Designing a minibinder against a Bacteroidota DNA alkylation repair protein

The target is a DNA alkylation repair protein from Bacteroidota, or possibly one domain of it.

Target sequence: MPVTLIKHIKKTRQVMPSIIFVEKLMTDPEREVHQGMGWFLREAWKISPAEVEPFLLKYKDTAPRLILQYACEKMTAENKLRFRRAK

Starting 68-residue binder: MSEVEEVIEELIRLLKEEDDPESRPLLKFIKKLRKYIREQGGGGGPEVVRFVLKILKKIVRDIFRDRQ

Folding the sequences together gives this model.
């Protein structure tokens, strides 16, 4: 097994615990914290979309829009529609 | 002072010295994370926190790389 594949598997094992660790910041009141959280989630999404996307779906209707906007920024336009706030 | 706290303070210092509006959201996020870690008594396993910091370091590096 290539060393690069092993490193990728180890990275994805930490993505869900990392999201859970920072989850309290989803409700922080500061706009700039929303931007930073979104930035963090974007990089986590690049590592493991399968773990980050359900988290984004959980929050799409309740979290500050700026978090979702930043987190989804690198997605295709079609994929971004999945995380649009209902209404 | 733990290794985690040393990394956090280093990232804060770098972002403050850069004083760039584009990096300010990351600075604010890292400061909130520092406060959260301090209030939890080092909550979250060390491995999880190190991974979180690894992601933050990448973001900082990407910001500075784009400054050609």
């Amino acid at each position: 097994m290539p060393v690069t594949l092993i490193k990728h598997i180890k990275k994805t094992r930490q993505v869900m615990p990392s999201i859970i660790f920072v989850e309290k910041l989803m409700t922080d009141p500061e706009r700039e914290v929303h931007q930073g959280m979104g930035w963090f989630l974007r990089e986590a999404w690049k590592i493991s979309p399968a773990e980050v996307e359900p988290f984004l779906l959980k929050y799409k209707d309740t979290a500050p829009r700026l978090i979702l906007q930043y987190a989804c920024e690198k997605m295709t336009a079609e994929n971004k529609l999945r995380f649009r706030r209902a209404k | 002072m733990s290794e985690v706290e040393e990394v956090i303070e280093e990232l804060i210092r770098l972002l403050k010295e850069e004083d760039d509006p584009e990096s300010r959201p990351l600075l604010k996020f890292i400061k909130k994370l520092r406060k959260y870690i301090r209030e939890q008594g080092g909550g979250g396993g060390p491995e999880v926190v190190r991974f979180v910091l690894k992601i933050l370091k990448k973001i900082v590096r990407d910001i500075f790389r784009d400054r050609q």

The site is mostly helical. The target's F21, V22, L25, M37, W39 and F40 form a hydrophobic surface, bordered by its acidic D28, E30, E32 and E43. The binder meets it with its second and third helices.

All structures here are predicted, and the binding outcomes are computed from them rather than measured. Each round changes the incumbent, the best design so far, and is compared with it.

Round 1. E22->Y with F51->Q is predicted to impair binding. Binder position 22 only grazes the target's W39 with either side chain. On the third helix, F51 lies against the target's K11, Q14 and V15, whereas the polar glutamine makes only light contact in that area. The pairing leaves open whether this lost packing matters. The starting design remains the incumbent.

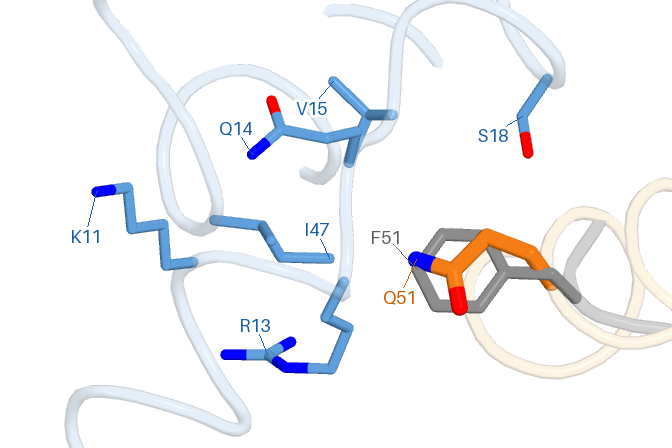
F51->Q near the target's K11, Q14, V15 and S18, with the old side chain gray, the new one orange and target residues blue. Each close-up shows one of several predicted models, with close polar atoms joined by dashes; the description keeps to bonds found in a majority of the models.

Round 2. P25->R with F51->A is predicted to be severely damaging. Arginine keeps the second-helix proline's contacts with the target's E32 and Q35, while alanine just brushes the target's S18. The binder's R24 also loses its packing against target E32. Proline constrains the backbone, so replacing it could matter beyond its own contacts. Neither change is kept.

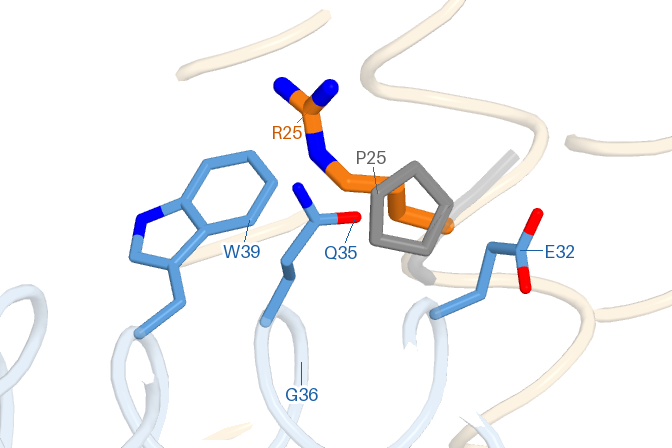
P25->R beside the target's E32, Q35, G36 and W39.

Round 3. P25->L and F29->Y are predicted to destabilize the complex greatly. The incumbent's F29 sits mid-interface against the target's L25, G36, M37 and F40, with its P25 a helical turn away. The variant has no reliable docked arrangement, so its contacts cannot show which change is responsible. The incumbent stands.

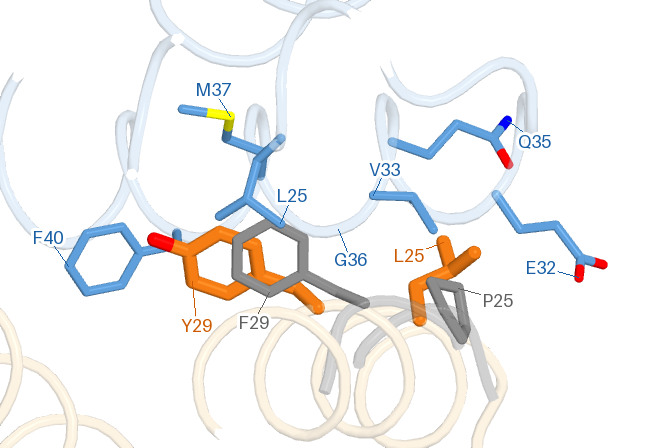
F29->Y and P25->L near the target's L25, E32, Q35, G36 and F40.

Round 4. F29->Y with V52->I is predicted to be tolerated, leaving binding about the same. Tyrosine keeps the phenylalanine's partners, suggesting that the ring is what counts and that P25->L was the likelier problem in round 3. On the third helix, isoleucine retains the valine's contacts with target S18 and F40 and trades target V22 for F21. Without a gain, neither change is adopted.

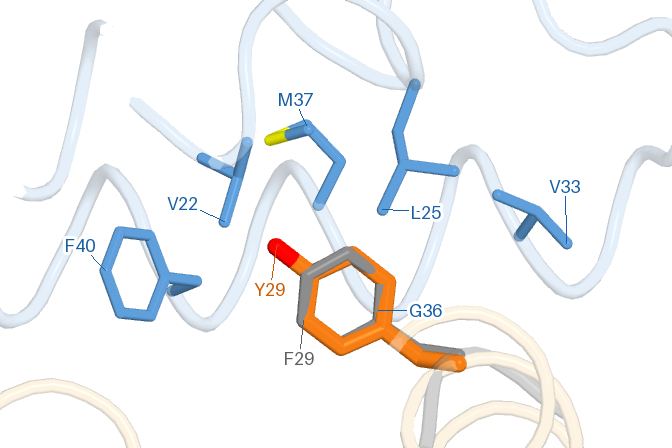
F29->Y among the target's L25, G36, M37 and F40.

Round 5. With F51->N and I59->Y, the binder is predicted to bind far more weakly. The incumbent's I59 rests against the target's W39 and E43, where a bulky tyrosine may fit poorly, and asparagine removes the ring at binder position 51. No dependable placement emerges to test either idea, and both changes are dropped.

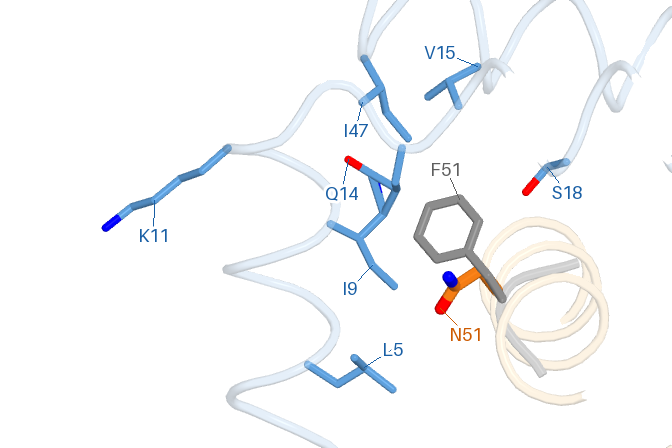
F51->N near the target's K11, Q14, V15 and S18.

Round 6. K28->H together with K58->R is predicted to be damaging. Histidine keeps the second-helix lysine's packing against target E32 and adds a hydrogen bond to it. On the third helix, K58 forms a salt bridge with target E43, but arginine merely skims target I47. Losing that bridge may outweigh both the new bond and the relief from nearby target K46, a like charge. Both lysines stay.

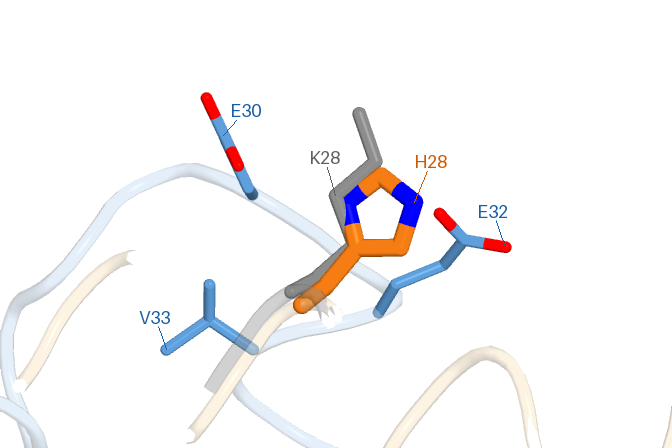
K28->H beside the target's E30, E32 and V33.

Round 7. F29->S and E47->V are predicted to impair binding severely. The binder's E47 hardly reaches the target's Q14, so it has little contact to lose. Serine, however, is small and polar, and cannot cover the target's L25, M37 and F40 as a ring does. That is the likelier cause, though the variant cannot be placed with confidence. The incumbent is unchanged.

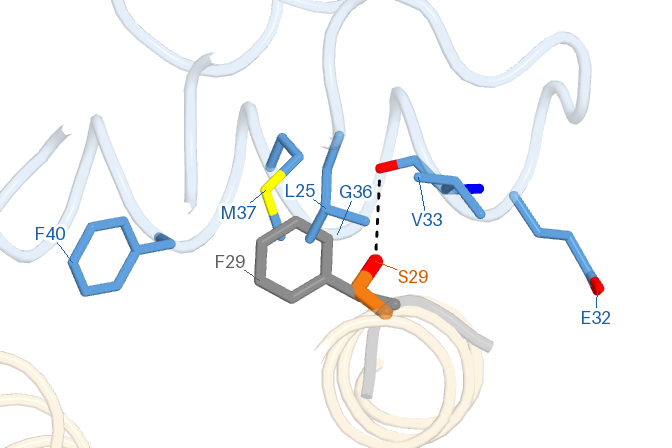
F29->S near the target's L25, G36, M37 and F40.

Round 8. E47->D with V48->T is predicted to be neutral. Both sit early in the third helix. Aspartate, like glutamate, only grazes the target's Q14, and threonine keeps the valine's packing against target P17 and F21. Threonine has nearly the shape of valine, which probably explains why this edge accepts its hydroxyl. Neither change is carried forward.

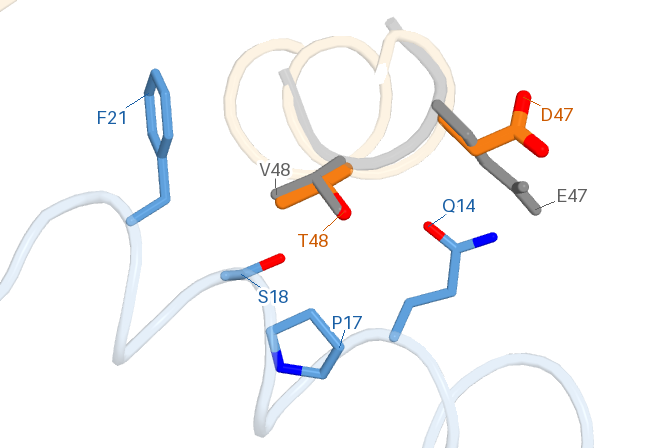
V48->T and E47->D beside the target's Q14, P17, S18 and F21.

Round 9. For F29->E with L33->F, the prediction is a strongly destabilized complex, with no trustworthy binding position. Glutamate would put a charge on the hydrophobic surface that the binder's F29 covers, a costly place to shed water. One turn along, L33 lies against the target's F21, and a larger ring could crowd that contact. Both changes are discarded.

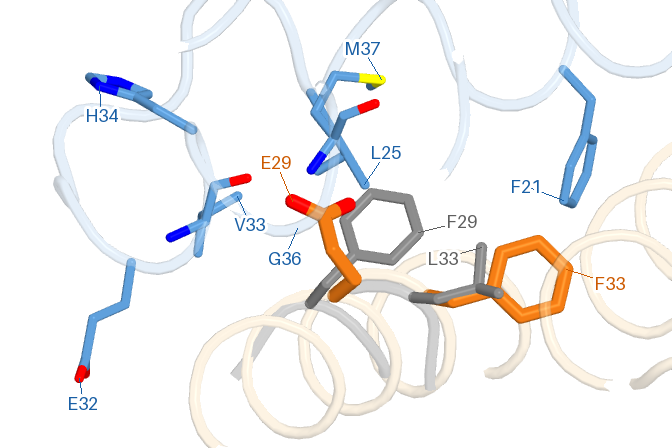
F29->E and L33->F, with the variant overlaid on the incumbent's pose, near the target's F21, L25, G36 and M37.

Round 10. L26->F and I59->L are predicted to weaken binding. Both binder positions still touch the target's W39, and position 59 still meets target E43. Elsewhere, the binder's F29 loses target F40 and its V52 loses target V22, although other contacts form. Reshaping the side chains around the tryptophan may shift how the helices sit. The incumbent holds.

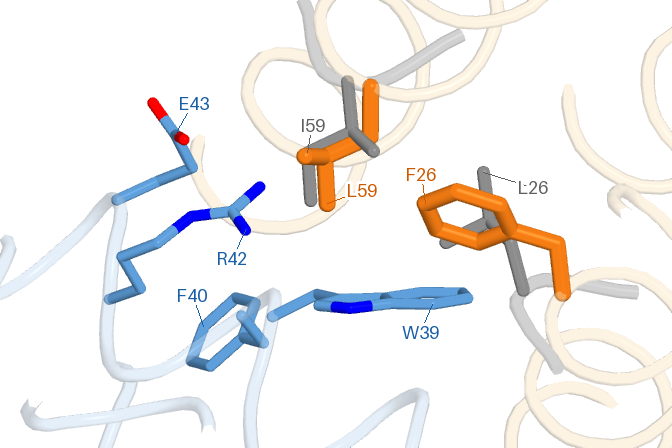
I59->L and L26->F around the target's W39, F40 and E43.

Round 11. L33->K with V52->I is predicted to be highly damaging, and no credible docking results. Since V52->I was tolerated in round 4, suspicion falls on the lysine. It replaces a leucine lying against the target's F21 with a charged group that favors water. The pair is not kept.

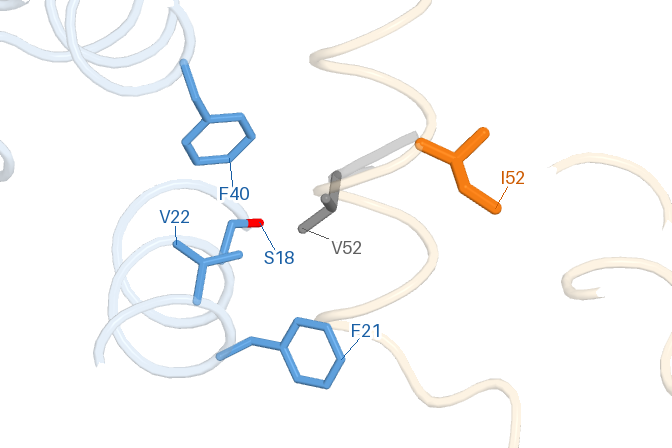
V52->I, with the variant overlaid on the incumbent's pose, near the target's S18, F21, V22 and F40.

Round 12. F29->D and K32->F are predicted to make the binder bind much more weakly. Aspartate replaces the central ring with a short, charged side chain. Phenylalanine cannot reproduce the salt bridge from the binder's K32 to the target's D28. Either loss could be enough, and the bound arrangement is too uncertain to separate them. Both changes are set aside.

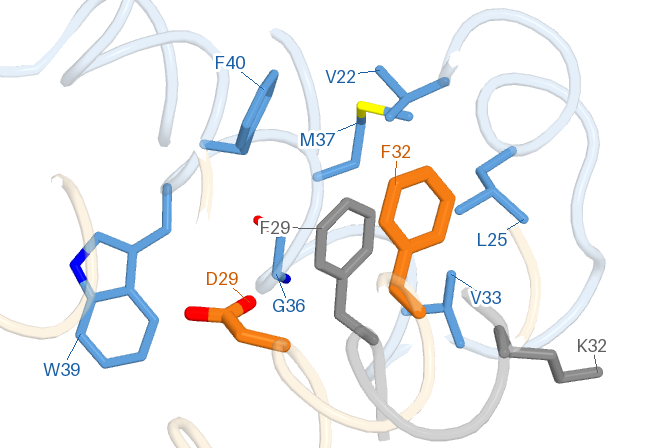
F29->D and K32->F, with the variant overlaid on the incumbent's pose, near the target's L25, V33, M37 and F40.

Round 13. V52->Y with I63->Q is predicted to impair binding. Glutamine still touches the target's W39, as the isoleucine does. Tyrosine meets target F21 and F40 but gives up the valine's contacts with target S18 and V22. The binder's I37 and V48 both lose target F21, suggesting that the large ring displaces its neighbors. The starting design is still the incumbent.

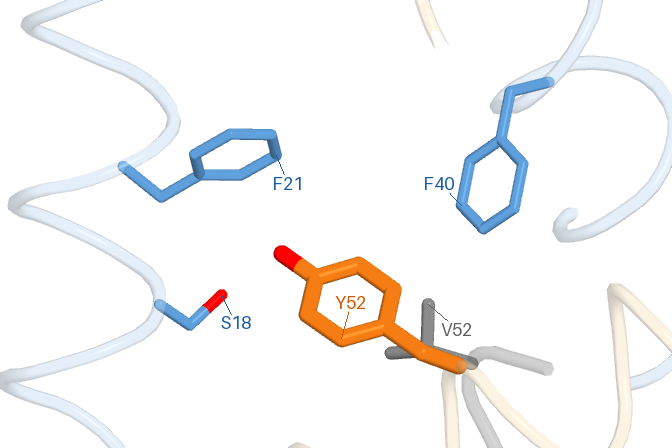
V52->Y, with the old binder overlaid on the new pose, beside the target's S18, F21 and F40.

Round 14. Y36->L with G44->I is predicted to be advantageous. On the second helix, leucine keeps the tyrosine's contacts with target F21 and K24 and also reaches target L25. In the following loop, glycine scarcely meets target F21, whereas isoleucine packs against it. Fuller hydrophobic cover of that ring plausibly explains the gain, though neither change can take sole credit. This variant becomes the incumbent.

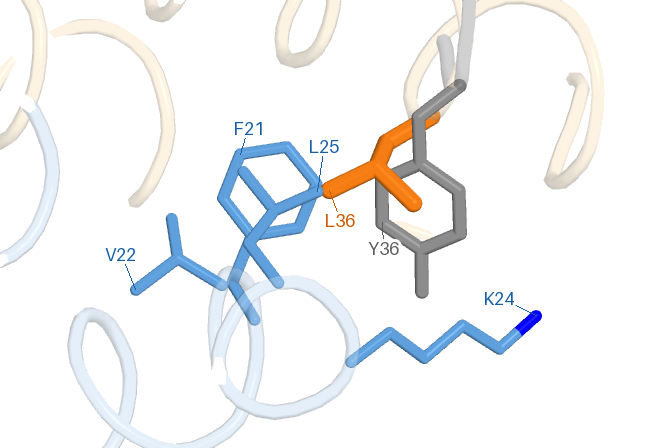
Y36->L beside the target's F21, V22, K24 and L25.

Round 15. K32->N and V52->M are predicted to destabilize the complex badly. Asparagine keeps the lysine's contact with target L25 but loses target V33 and the salt bridge to target D28. Methionine retains the valine's current partners, target S18, F21 and F40, yet the binder's V48 and V49 lose target F21. A new bridge from binder K28 to target E30 evidently does not compensate. The round 14 design stays.

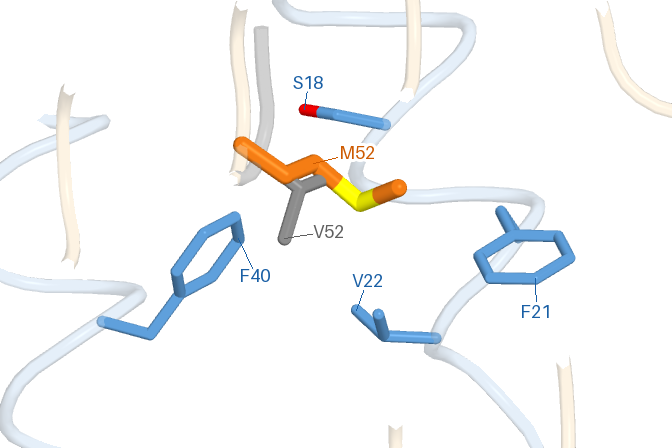
V52->M among the target's S18, F21, V22 and F40.

Round 16. F51->E with V52->I is predicted to improve binding. Glutamate gives up the ring's packing against target Q14, V15, S18 and I47, and only brushes S18, so the ring is dispensable here. Isoleucine keeps the valine's partners, target S18, F21 and F40, and may fill that space better. The binder's K28 gains a salt bridge to target E32, and its Q40 reaches target F21. The contacts do not clearly explain the gain, and V52->I brought none with a different partner in round 4. Both changes enter the incumbent.

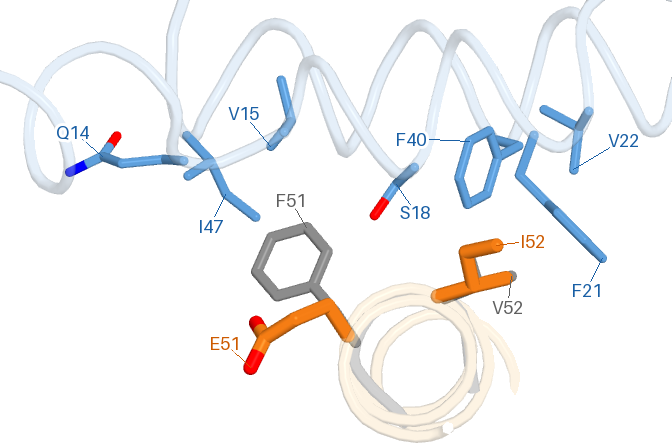
V52->I and F51->E near the target's V15, S18, F21 and F40.

Round 17. With K54->D and I59->V, the binder is predicted to bind more weakly. Its K54 has no steady target contact, while aspartate forms a salt bridge to target R13, as does the binder's E51. Valine keeps the isoleucine's contacts with target W39 and E43. However, binder F29 loses target V22, V48 loses target F21 and I55 loses target I47. The added bridges may not repay that lost packing, and the incumbent stands.

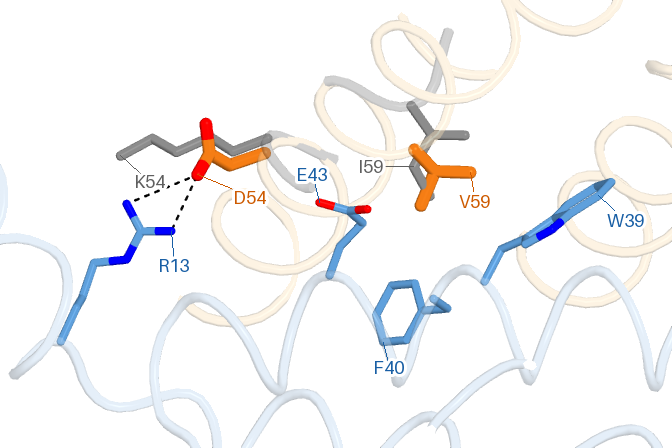
I59->V and K54->D near the target's R13, W39, F40 and E43.

Round 18. E22->D with I59->V is predicted to be damaging. Aspartate packs against the target's W39, which glutamate only grazes, and valine again keeps target W39 and E43. Once more, binder F29 loses target V22 and binder V48 loses target F21. The recurrence suggests that shortening position 59 disturbs packing across the site, although I59->V is never tested alone. Neither change is kept.

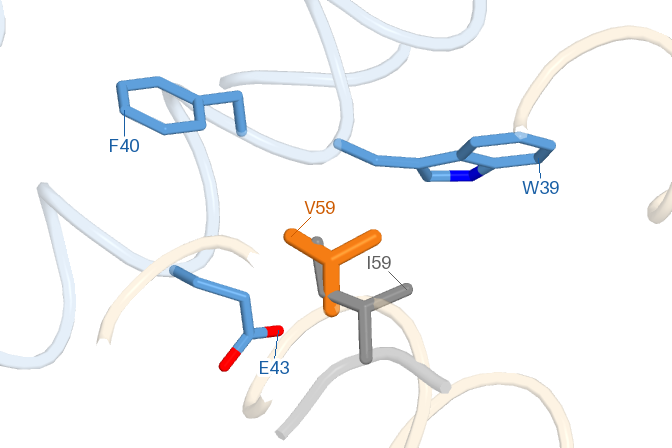
I59->V beside the target's W39, F40 and E43.

The best design overall is the one from round 16. It carries Y36->L, G44->I, F51->E and V52->I, has a confidently modelled interface, and is predicted to bind more tightly than the start.

Final sequence: MSEVEEVIEELIRLLKEEDDPESRPLLKFIKKLRKLIREQGGGIGPEVVREILKILKKIVRDIFRDRQ

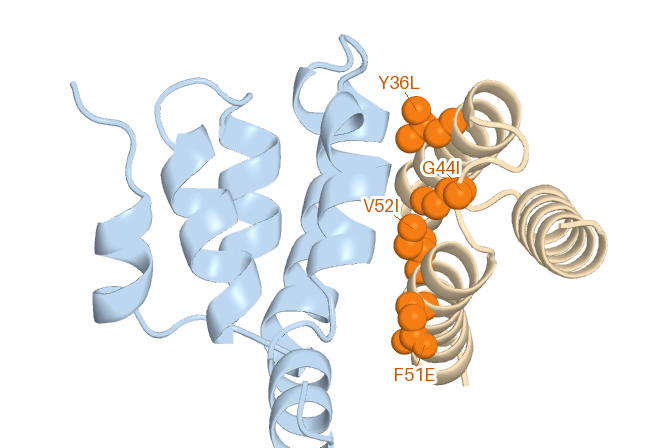
The final complex, with the target pale blue, the binder pale orange and the side chains that differ from the start shown as orange spheres.

The predictions favor a binder that covers this target's hydrophobic surface closely. Binder position 29 needs an aromatic ring against the target's L25, G36, M37 and F40, with phenylalanine or tyrosine both fitting. The target's F21 is best surrounded by medium-sized aliphatic side chains, as at binder positions 33, 36, 37, 44, 48 and 52, although threonine is tolerated at 48. The binder's I55 and L56 cover target F40, and its L26, I59 and I63 cover target W39. At the rim, the predictions favor keeping the binder's K32 for target D28, K28 for target E30 and E32, and K58 for target E43. Binder position 51 can accept glutamate.

They argue against small polar or acidic residues at binder position 29, lysine or phenylalanine at 33, tyrosine or methionine at 52, and replacing P25 or I59. Because every change came in a pair, these cautions are inferences. Extra polar contacts at the rim are not predicted to pay when central packing is lost.